# Fitting a minibinder to a Pseudoalteromonas IrrE N-terminal-like domain

This site mixed small hydrophobic patches with amides, hydroxyls and charged groups, spread over helices and loops. Covering such a surface means displacing water from polar atoms, which is costly unless the binder offers them new partners. The target was an IrrE N-terminal-like domain-containing protein from Pseudoalteromonas, and the binder was a helical minibinder of 88 residues.

Target sequence: MLVIKDFYKQSIITDEQIKAAMAKVPMAHLKGLEYIVYDPSRFFQRSYVNVKPINYKVIGQYNQIPKKFICIHEILHKHEFYHVLYHEIGHHVFNYILTSQQRVSWVNDIYPCSTHFVSQYASKNAQEDFCESYSTFYTRPTDLAKDSKKSAFIRRCMTHSK

Starting binder: FDLDEFLEELEEELREAGVNPNFGWPLQDIRENGYSLDDLEEYIDELARQFAEDAAEDSNQTAAAARIAASAPAFVSVFRRLLRRFRR

A model of the two together, with the target as the first chain:
Amino acid sequence: MLVIKDFYKQSIITDEQIKAAMAKVPMAHLKGLEYIVYDPSRFFQRSYVNVKPINYKVIGQYNQIPKKFICIHEILHKHEFYHVLYHEIGHHVFNYILTSQQRVSWVNDIYPCSTHFVSQYASKNAQEDFCESYSTFYTRPTDLAKDSKKSAFIRRCMTHSK
Amino acid sequence: FDLDEFLEELEEELREAGVNPNFGWPLQDIRENGYSLDDLEEYIDELARQFAEDAAEDSNQTAAAARIAASAPAFVSVFRRLLRRFRR
């Protein structure tokens, strides 16, 4: 069960708003994700990242190993929080939920043939493009629609089959 | 533990084995996360499990599926062999 941690330490986003935002995401996409934590001191990040310097410019982060969780380090505006939240969920989806065939298709077929990036950051690499596209599906869907192959891929990810 | 050295040797050994070292995401993901040796063992175990689950799925008609089937076992084998070498 996903646990929401320490967001009482700020007043811009409530646990109820986080739960509502998470409820828009397919349940299958949250499988294995243990918690979402407000971590302004970066304590949780430092506890699980041993070999990489902390990048203090990063305001959200997904941790995969050994535990799967999302850190939010800074909350200034609600809209930006939601974009960051869905972006970090996108990392979980890309690394743990997508099939290997889906990941290979995105990395080798979709990203290299991009006709539009939803943000400058999306052009950094294939995984970041997926995460920005995933978030844009929720926060700015008309921007995602500008690349029909990416939009179709993301929509298929959101659709589950029984 | 020197992650850059590990990745350089991994790329070399994958190339020698005829496996595309840029399988799309694993090496890039590992660089971005800065994994320790223990983390890499967990990472490859998770990845191997995902490959096995996906191979059991009877949806084998894409170029991506063919690429995975051709390369995944060798990728995992090389990765694990190199990990054992780096632990010594």
């Amino acid at each position: 069960m996903l646990v929401i941690k320490d967001f009482y330490k700020q007043s811009i986003i409530t646990d109820e708003q986080i739960k509502a935002a998470m409820a828009k995401v397919p349940m299958a996409h949250l499988k294995g994700l243990e918690y979402i934590v407000y971590d302004p001191s970066r304590f949780f990040q430092r506890s699980y990242v041993n070999v990489k310097p902390i990048n203090y410019k990063v305001i959200g982060q997904y941790n995969q190993i050994p535990k799967k969780f999302i850190c939010i380090h800074e909350i200034l505006h609600k809209h930006e929080f939601y974009h960051v939240l869905y972006h970090e969920i996108g990392h979980h989806v890309f690394n743990y939920i997508l099939t290997s065939q889906q990941r290979v298709s995105w990395v080798n077929d979709i990203y290299p043939c991009s006709t539009h990036f939803v943000s400058q950051y999306a052009s950094k690499n294939a995984q970041e493009d997926f995460c920005e596209s995933y978030s844009t599906f929720y926060t700015r869907p008309t921007d995602l629609a500008k690349d029909s192959k990416k939009s179709a891929f993301i929509r298929r990810c959101m659709t589950h089959s029984k | 533990f020197d992650l850059d050295e590990f990745l350089e040797e991994l790329e070399e050994e994958l190339r020698e084995a005829g496996v595309n070292p840029n399988f799309g995401w694993p090496l890039q993901d590992i660089r971005e996360n800065g994994y320790s040796l223990d983390d890499l063992e967990e990472y490859i175990d998770e990845l191997a499990r995902q490959f096995a689950e996906d191979a059991a799925e009877d949806s084998n008609q894409t170029a991506a599926a063919a690429r995975i089937a051709a390369s995944a076992p060798a990728f995992v084998s090389v990765f694990r062999r190199l990990l054992r070498r780096f632990r010594r």

All structures and outcomes here were computed, and none was confirmed by experiment.

At the start, binder Trp25 in helix 2 lay against target Phe94, Arg103 and Val104, while binder Tyr35, Asp39 and Glu42 gathered around target Ile65. Helix 3 supplied polar contacts through Glu46, Gln50 and Asp54, and helix 4 covered target Val104. Each variant was built on, and compared with, the best design so far, called the working design.

## 1. p.Glu53Arg

Following p.Glu53Arg, the target was predicted to be bound better than by the starting design. Glu53, in binder helix 3, had no stable partner, whereas arginine hydrogen-bonded to the backbone of target Tyr96 and Leu98. Its long side chain ends in hydrogen-bond donors, which suit backbone carbonyls as a carboxylate cannot. That apparently outweighed the loss of binder Trp25's packing, and Arg53 entered the working design.

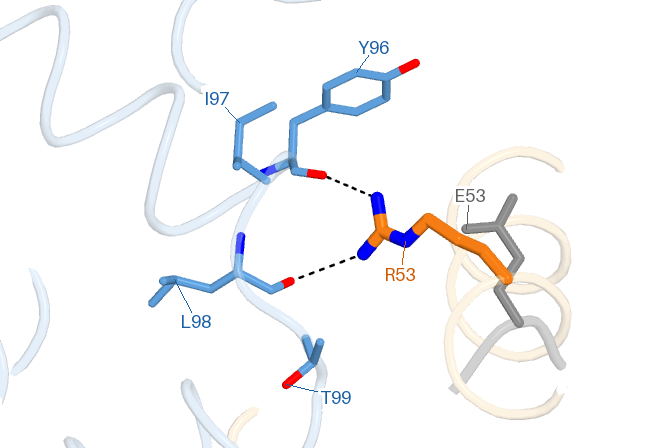
The p.Glu53Arg site beside target Tyr96, Ile97, Leu98 and Thr99, with the old side chain gray, the new one orange and target residues blue. In every panel, a dashed line is a polar contact in that particular model; the text follows the consensus of the predictions, so the two can differ.

## 2. p.Asn33Tyr

Once p.Asn33Tyr was introduced, the design became a far weaker binder in the prediction. Asn33, in helix 2, had only grazed target Lys52, and the variant could not be placed reliably on the target. An aromatic ring may have been too bulky here, but so slight a contact did not explain so large a loss. Asn33 stayed.

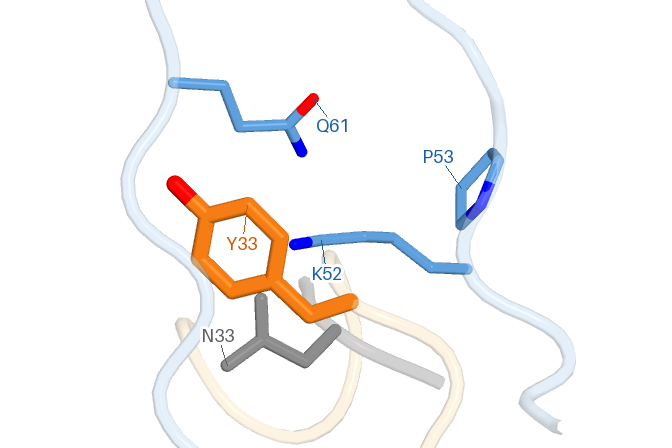
The p.Asn33Tyr variant laid onto the earlier pose, near target Lys52, Pro53 and Gln61.

## 3. p.Gln28Glu/p.Gly34Asn

Introduced into the binder, p.Gln28Glu/p.Gly34Asn gave an improved predicted affinity. Gln28 in helix 2 had lacked a regular partner, while glutamate hydrogen-bonded to target Asn125. In the following binder loop, Gly34 had skimmed target Asn50, Val51 and Lys52, and asparagine now packed against the latter two. A stronger hydrogen-bond acceptor and a side chain where there had been none could each have helped. Both mutations were carried forward.

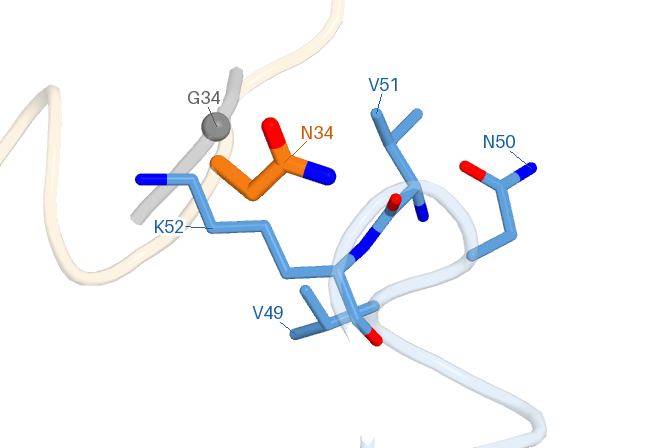
The p.Gly34Asn site with target Val49, Asn50, Val51 and Lys52.

## 4. p.Gly24Lys/p.Asp29Ser/p.Arg53Ile

The computed verdict on p.Gly24Lys/p.Asp29Ser/p.Arg53Ile was greatly reduced binding. No dependable pose emerged, so only the old contacts offered clues. Binder Gly24 lay close to the target surface around Phe94 and Val104, perhaps leaving no room for lysine. Binder Asp29 had hydrogen-bonded to target Gln127, and isoleucine could not reproduce Arg53's bonds to the target backbone. Any of these might have mattered, and none was kept.

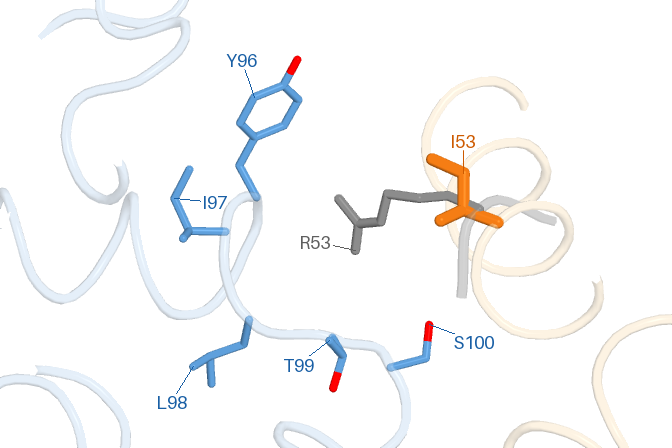
The p.Arg53Ile mutation overlaid on the earlier pose, beside target Tyr96 through Ser100.

## 5. p.Pro26Leu/p.Asp29Asn/p.Ala64Arg

After p.Pro26Leu/p.Asp29Asn/p.Ala64Arg, the target was predicted to be bound better than by the working design. Leu26 gave up proline's faint contacts with target Phe94 and Gln127. Asn29 kept the hydrogen bond to target Gln127 and added target Asn95, as suits an amide that both donates and accepts. In helix 4, Arg64 preserved alanine's packing on target Gln101 and Val104 and formed a salt bridge with target Asp109.

Elsewhere, binder Arg67 lost its own bridge to Asp109, binder Trp25 packed on target Phe94 and Val107, and binder Tyr43 met target Gln64. The credit could not be divided, and all three mutations joined the working design.

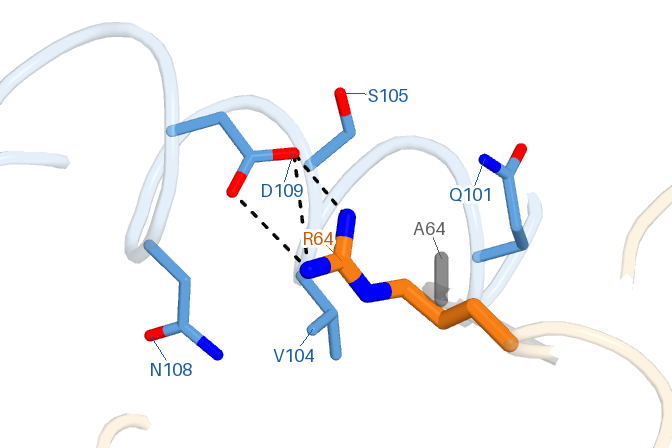
The p.Ala64Arg site with target Gln101, Val104, Ser105, Asn108 and Asp109.

## 6. p.Asp58Asn/p.Thr62Ile

With p.Asp58Asn/p.Thr62Ile in place, the design was modelled as a much weaker binder. Both positions lay in the loop between binder helices 3 and 4. Residue 58 had no lasting target contact in either form, and residue 62 only brushed target Gln101 before and after. Binder Arg64 lost its packing on Gln101, but the contacts hardly accounted for the drop. Neither mutation was retained.

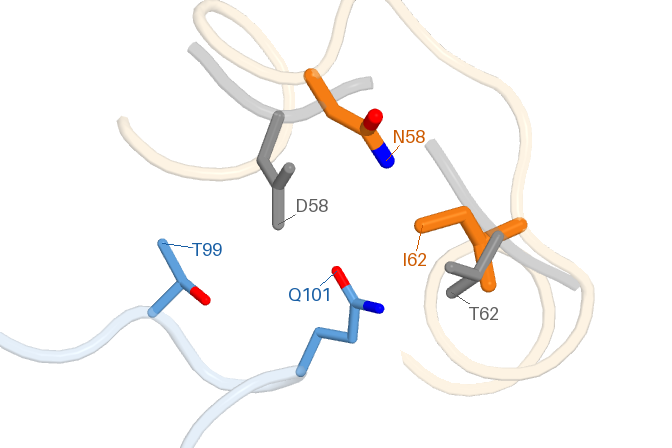
The p.Asp58Asn/p.Thr62Ile sites near target Thr99 and Gln101.

## 7. p.Ser77Pro

Placed in the binder, p.Ser77Pro compromised the predicted affinity. Neither residue made steady contact with the target, yet binder Arg64 came away from target Val104, and binder Ile68 from target Ser100. Proline lacks the backbone amide hydrogen that a helix needs, so it probably distorted helix 4, which carried both contacts. Serine was kept.

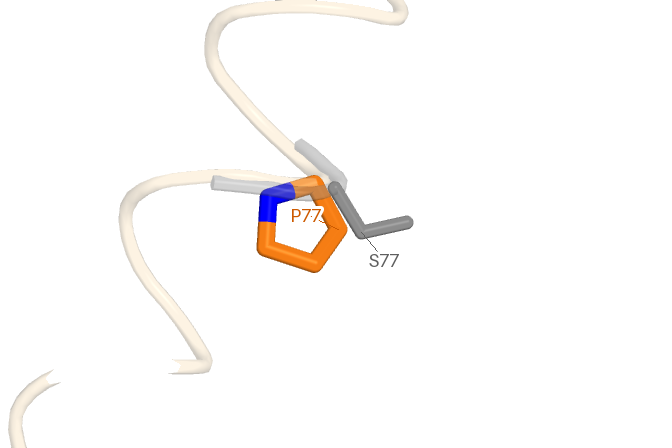
The p.Ser77Pro site, with no target residue close enough to be drawn.

## 8. p.Glu46Leu/p.Ser77Pro

For p.Glu46Leu/p.Ser77Pro, the prediction was sharply reduced binding. The complex had no trustworthy pose. Binder Glu46 had hydrogen-bonded to target Gln64, formed a salt bridge with target Lys68 and packed on target Tyr96, and leucine could offer only the packing. Since Pro77 alone had cost less, losing the carboxylate probably added to the damage. The working design was unchanged.

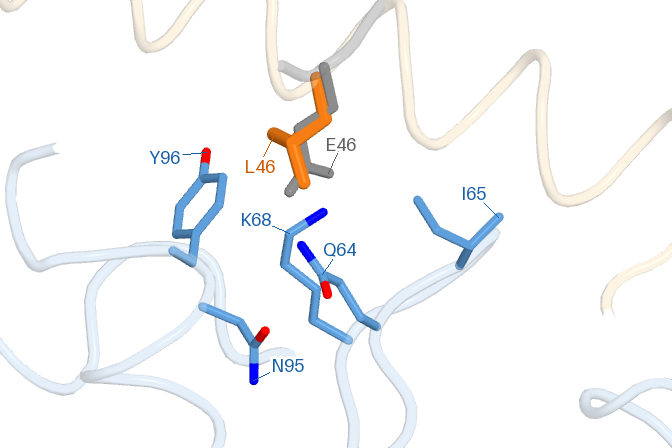
The p.Glu46Leu mutation superposed on the earlier pose, with target Gln64, Ile65, Lys68, Asn95 and Tyr96.

## 9. p.Glu46Lys/p.Arg64Gln

Following p.Glu46Lys/p.Arg64Gln, the target was expected to be bound far less well than by the working design. No reliable arrangement was found. Lysine would have put a positive charge opposite target Lys68, and neutral glutamine could not maintain Arg64's salt bridge with target Asp109. Disrupting both ion pairs was a plausible cause, though their shares were unknown. Both mutations were dropped.

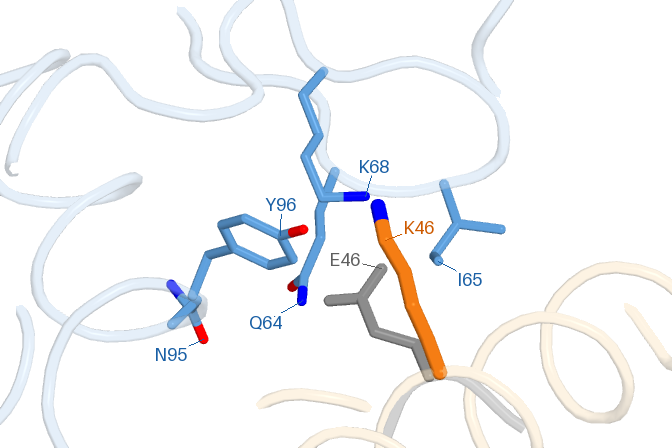
The p.Glu46Lys mutation laid onto the earlier pose, near target Gln64, Lys68 and Tyr96.

## 10. p.Gln50Arg/p.Ile68Phe

Once p.Gln50Arg/p.Ile68Phe was introduced, the design became a weaker predicted binder. Binder Gln50 had hydrogen-bonded to target Arg103 and the backbone of target Asn95. Arginine instead packed on target Tyr96 and bonded to its backbone, bringing a like charge near Arg103. Binder Arg53 lost its backbone bonds, suggesting that the arginines competed. Binder Phe68 still covered target Ser100 and Val104 but lacked isoleucine's contact with Gln101. The pair was set aside.

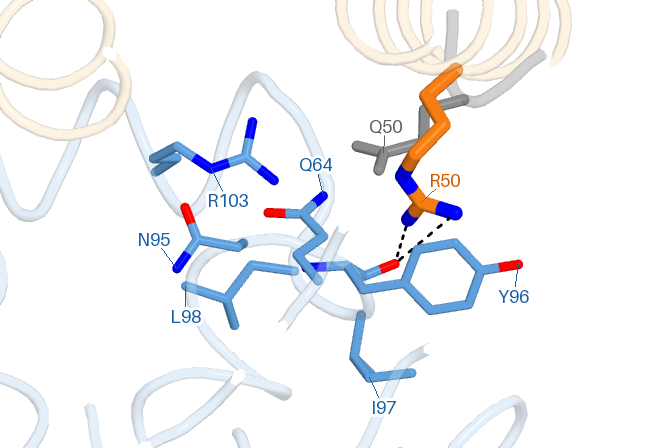
The p.Gln50Arg site with target Asn95, Tyr96, Leu98 and Arg103.

## 11. p.Phe51Met/p.Arg64Asn

Built into the binder, p.Phe51Met/p.Arg64Asn lowered the computed affinity. Residue 51 in helix 3 only skimmed target Ser100, whether phenylalanine or methionine. Short, neutral Asn64 lost arginine's packing on target Gln101 and Val104 and its bridge to Asp109. That was the more visible cost, although methionine might also have altered the binder's own packing. A new salt bridge between binder Glu32 and target Lys124 did not compensate, and the working design stood.

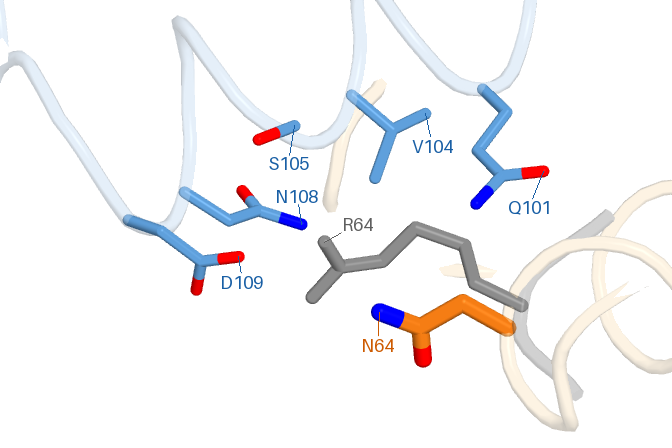
The p.Arg64Asn site facing target Gln101, Val104 and Asp109.

## 12. p.Ser36Glu/p.Ala65Asn

The modelled verdict on p.Ser36Glu/p.Ala65Asn was a large reduction in binding. In the loop before binder helix 3, Glu36 lost serine's marginal contact with target Asn50. In helix 4, Asn65 packed on target Gln101 as alanine had, though neighbouring Arg64 no longer did. Asparagine suits a helix less well than alanine, but these small contact changes left the size of the loss unexplained. Neither mutation went forward.

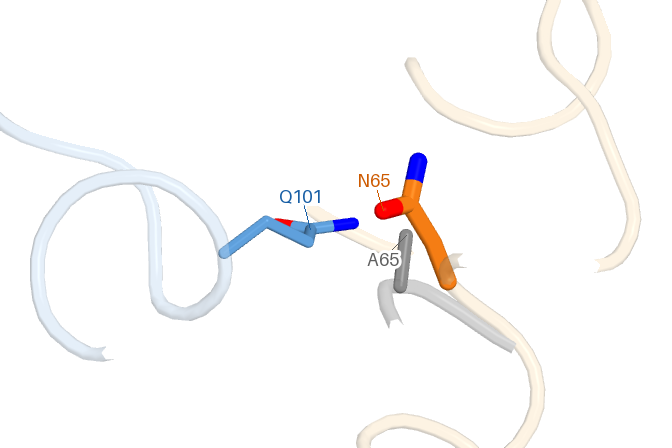
The p.Ala65Asn site beside target Gln101.

## 13. p.Tyr35His/p.Ile68Arg

After p.Tyr35His/p.Ile68Arg, the target was predicted to be held far more weakly than by the working design. The variant had no convincing pose. Binder Tyr35 had packed on target Ile65, and binder Ile68 on target Ser100, Gln101 and Val104. A smaller, more polar ring and a charged side chain may each have been poor partners for these hydrophobic spots. The original residues remained.

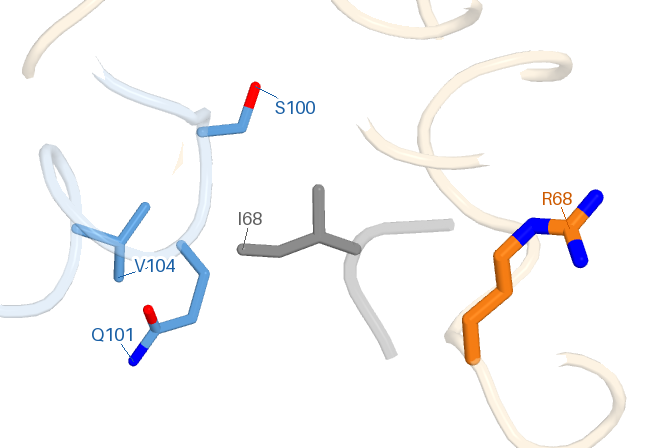
The p.Ile68Arg mutation overlaid on the earlier pose, with target Ser100, Gln101 and Val104.

## 14. p.Asn22Val/p.Tyr35Trp/p.Tyr43Asn

With p.Asn22Val/p.Tyr35Trp/p.Tyr43Asn introduced, the design became a far weaker binder in the model. Its position on the target was uncertain. Binder loop residue Asn22 had packed on target Val104 and hydrogen-bonded to target Asn108, a bond that valine's side chain cannot make. The other mutations enlarged one of the rings packed against target Ile65 and removed the other, which had also met target Gln64. No single cause could be picked out, and the variant was discarded.

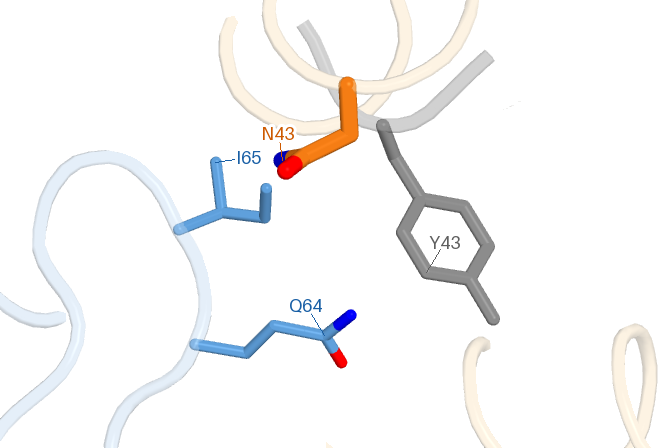
The p.Tyr43Asn mutation superposed on the earlier pose, beside target Gln64 and Ile65.

## 15. p.Glu46Leu/p.Asp58Trp

Introduced together, p.Glu46Leu/p.Asp58Trp severely compromised the predicted affinity. Binder Leu46 packed on target Gln64 and Tyr96 but lost glutamate's hydrogen bond and its salt bridge to target Lys68. Binder Trp58 reached target Ser100 and Gln101, which aspartate had not. Meanwhile, binder Asn22 lost its bond to target Asn108, and binder Arg53 its bond to target Tyr96. The added packing apparently could not replace these polar contacts, although tryptophan may itself have disturbed the loop. Neither change was adopted.

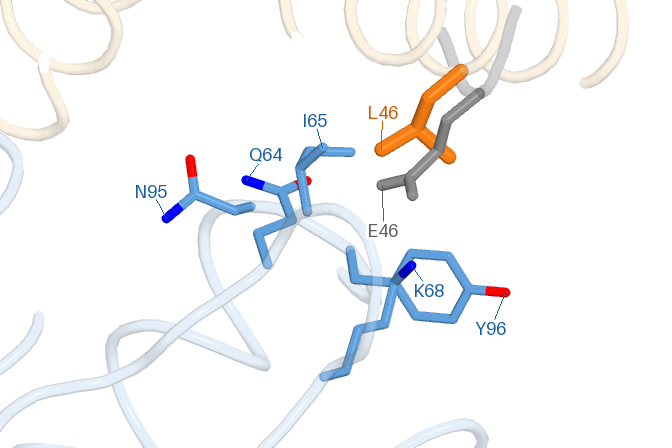
The p.Glu46Leu site among target Gln64, Ile65, Lys68, Asn95 and Tyr96.

## 16. p.Asn29Tyr/p.Glu46Val/p.Asp54Leu

The predicted result of p.Asn29Tyr/p.Glu46Val/p.Asp54Leu was greatly reduced binding. No credible pose was obtained. Binder Asn29 had bonded to target Asn95 and Gln127, and Glu46 to target Gln64 and Lys68. Binder Asp54 had packed on target Thr99 and hydrogen-bonded to the side chain and backbone of target Ser100. The more hydrophobic replacements probably left these polar groups without suitable partners. The working design stayed as it was.

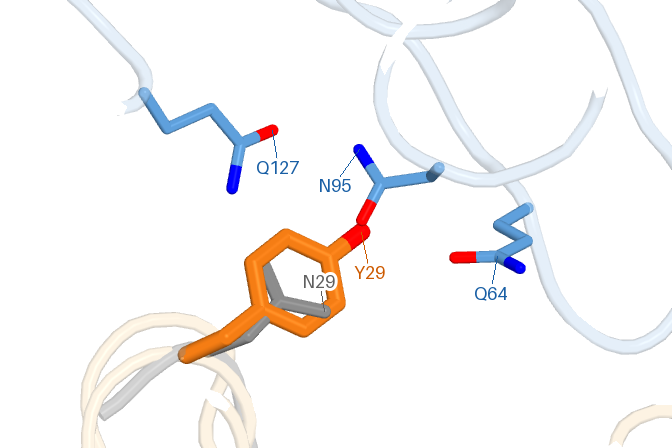
The p.Asn29Tyr mutation laid onto the earlier pose, with target Gln64, Asn95 and Gln127.

## 17. p.Asn34Trp/p.Tyr35Leu

Following p.Asn34Trp/p.Tyr35Leu, the target was expected to be bound less well than by the working design. Binder Asn34 by now only grazed target Asn50 and Lys52, whereas tryptophan packed on target Val51 and Lys52. Next door, Leu35 lost tyrosine's contact with target Ile65. That loss may have outweighed the new packing, but the mutations were not tested apart. Both were left behind.

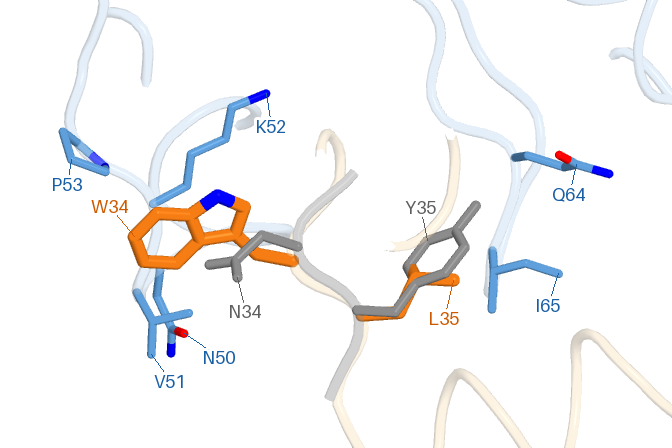
The p.Asn34Trp/p.Tyr35Leu sites near target Asn50, Val51, Lys52 and Ile65.

## 18. p.Gln50Asp/p.Thr62Tyr

Once p.Gln50Asp/p.Thr62Tyr was introduced, the design became a much weaker predicted binder. Binder Asp50 only brushed target Asn95 and made no bond to target Arg103, despite their opposite charges. Binder Tyr62 lost threonine's light contact with target Gln101. As in variant 10, binder Arg53 lost its backbone bonds, and the Glu32 bridge to target Lys124 reappeared without rescuing the result. Glutamine's length and neutral amide probably fitted position 50 better than either charged replacement. The variant was not retained.

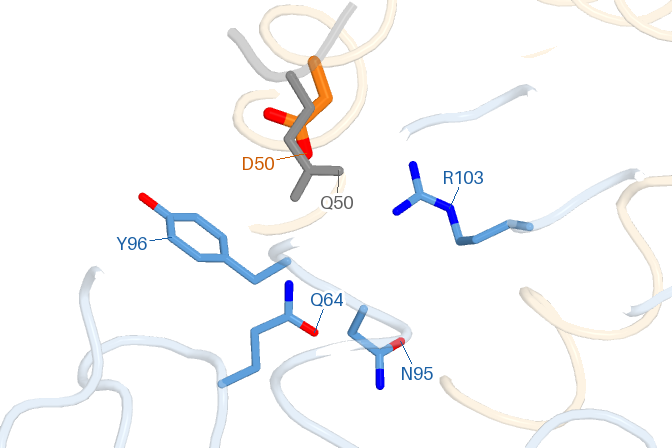
The p.Gln50Asp site with target Gln64, Asn95, Tyr96 and Arg103.

## The overall best design

The best design was variant 5, carrying p.Pro26Leu/p.Gln28Glu/p.Asp29Asn/p.Gly34Asn/p.Glu53Arg/p.Ala64Arg. It was predicted to bind far better than the starting design, with a confidently modelled interface.

Final binder: FDLDEFLEELEEELREAGVNPNFGWLLENIRENNYSLDDLEEYIDELARQFARDAAEDSNQTARAARIAASAPAFVSVFRRLLRRFRR

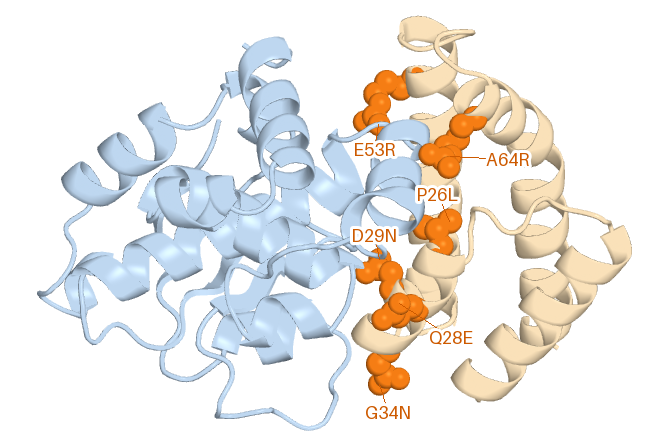
The whole final complex, with the target pale blue, the binder pale orange and side chains that differ from the start shown as orange spheres.

## What the target wanted from a binder

The predictions favored a polar face on binder helix 3. Arg53, the only improvement isolated by a single mutation, donated hydrogen bonds to the backbone of target Tyr96 and Leu98, even with target Arg103 nearby. The other preferences were inferred from contacts and combined mutations: an acidic residue at 46 for target Gln64 and Lys68, a long neutral amide at 50 for target Asn95 and Arg103, and a short hydrogen-bonding side chain at 54 for target Ser100.

Around that face, the favored binder had Asn22 for target Asn108, Glu28 for target Asn125, Asn29 for target Asn95 and Gln127, and a long cation at 64 reaching across target Val104 to Asp109. Hydrophobic packing came from binder Trp25 on target Phe94 and Val107, Tyr35 and Tyr43 on target Ile65, and Ile68 on target Val104.

The predictions disfavored tyrosine at binder position 33 and proline at 77 in helix 4. They also went against every variant that removed the carboxylate at 46, put a charge at 50 or replaced Tyr35. Even loop changes with little target contact could carry a large predicted cost, and bulky residues that added packing did not rescue variants that had lost established contacts.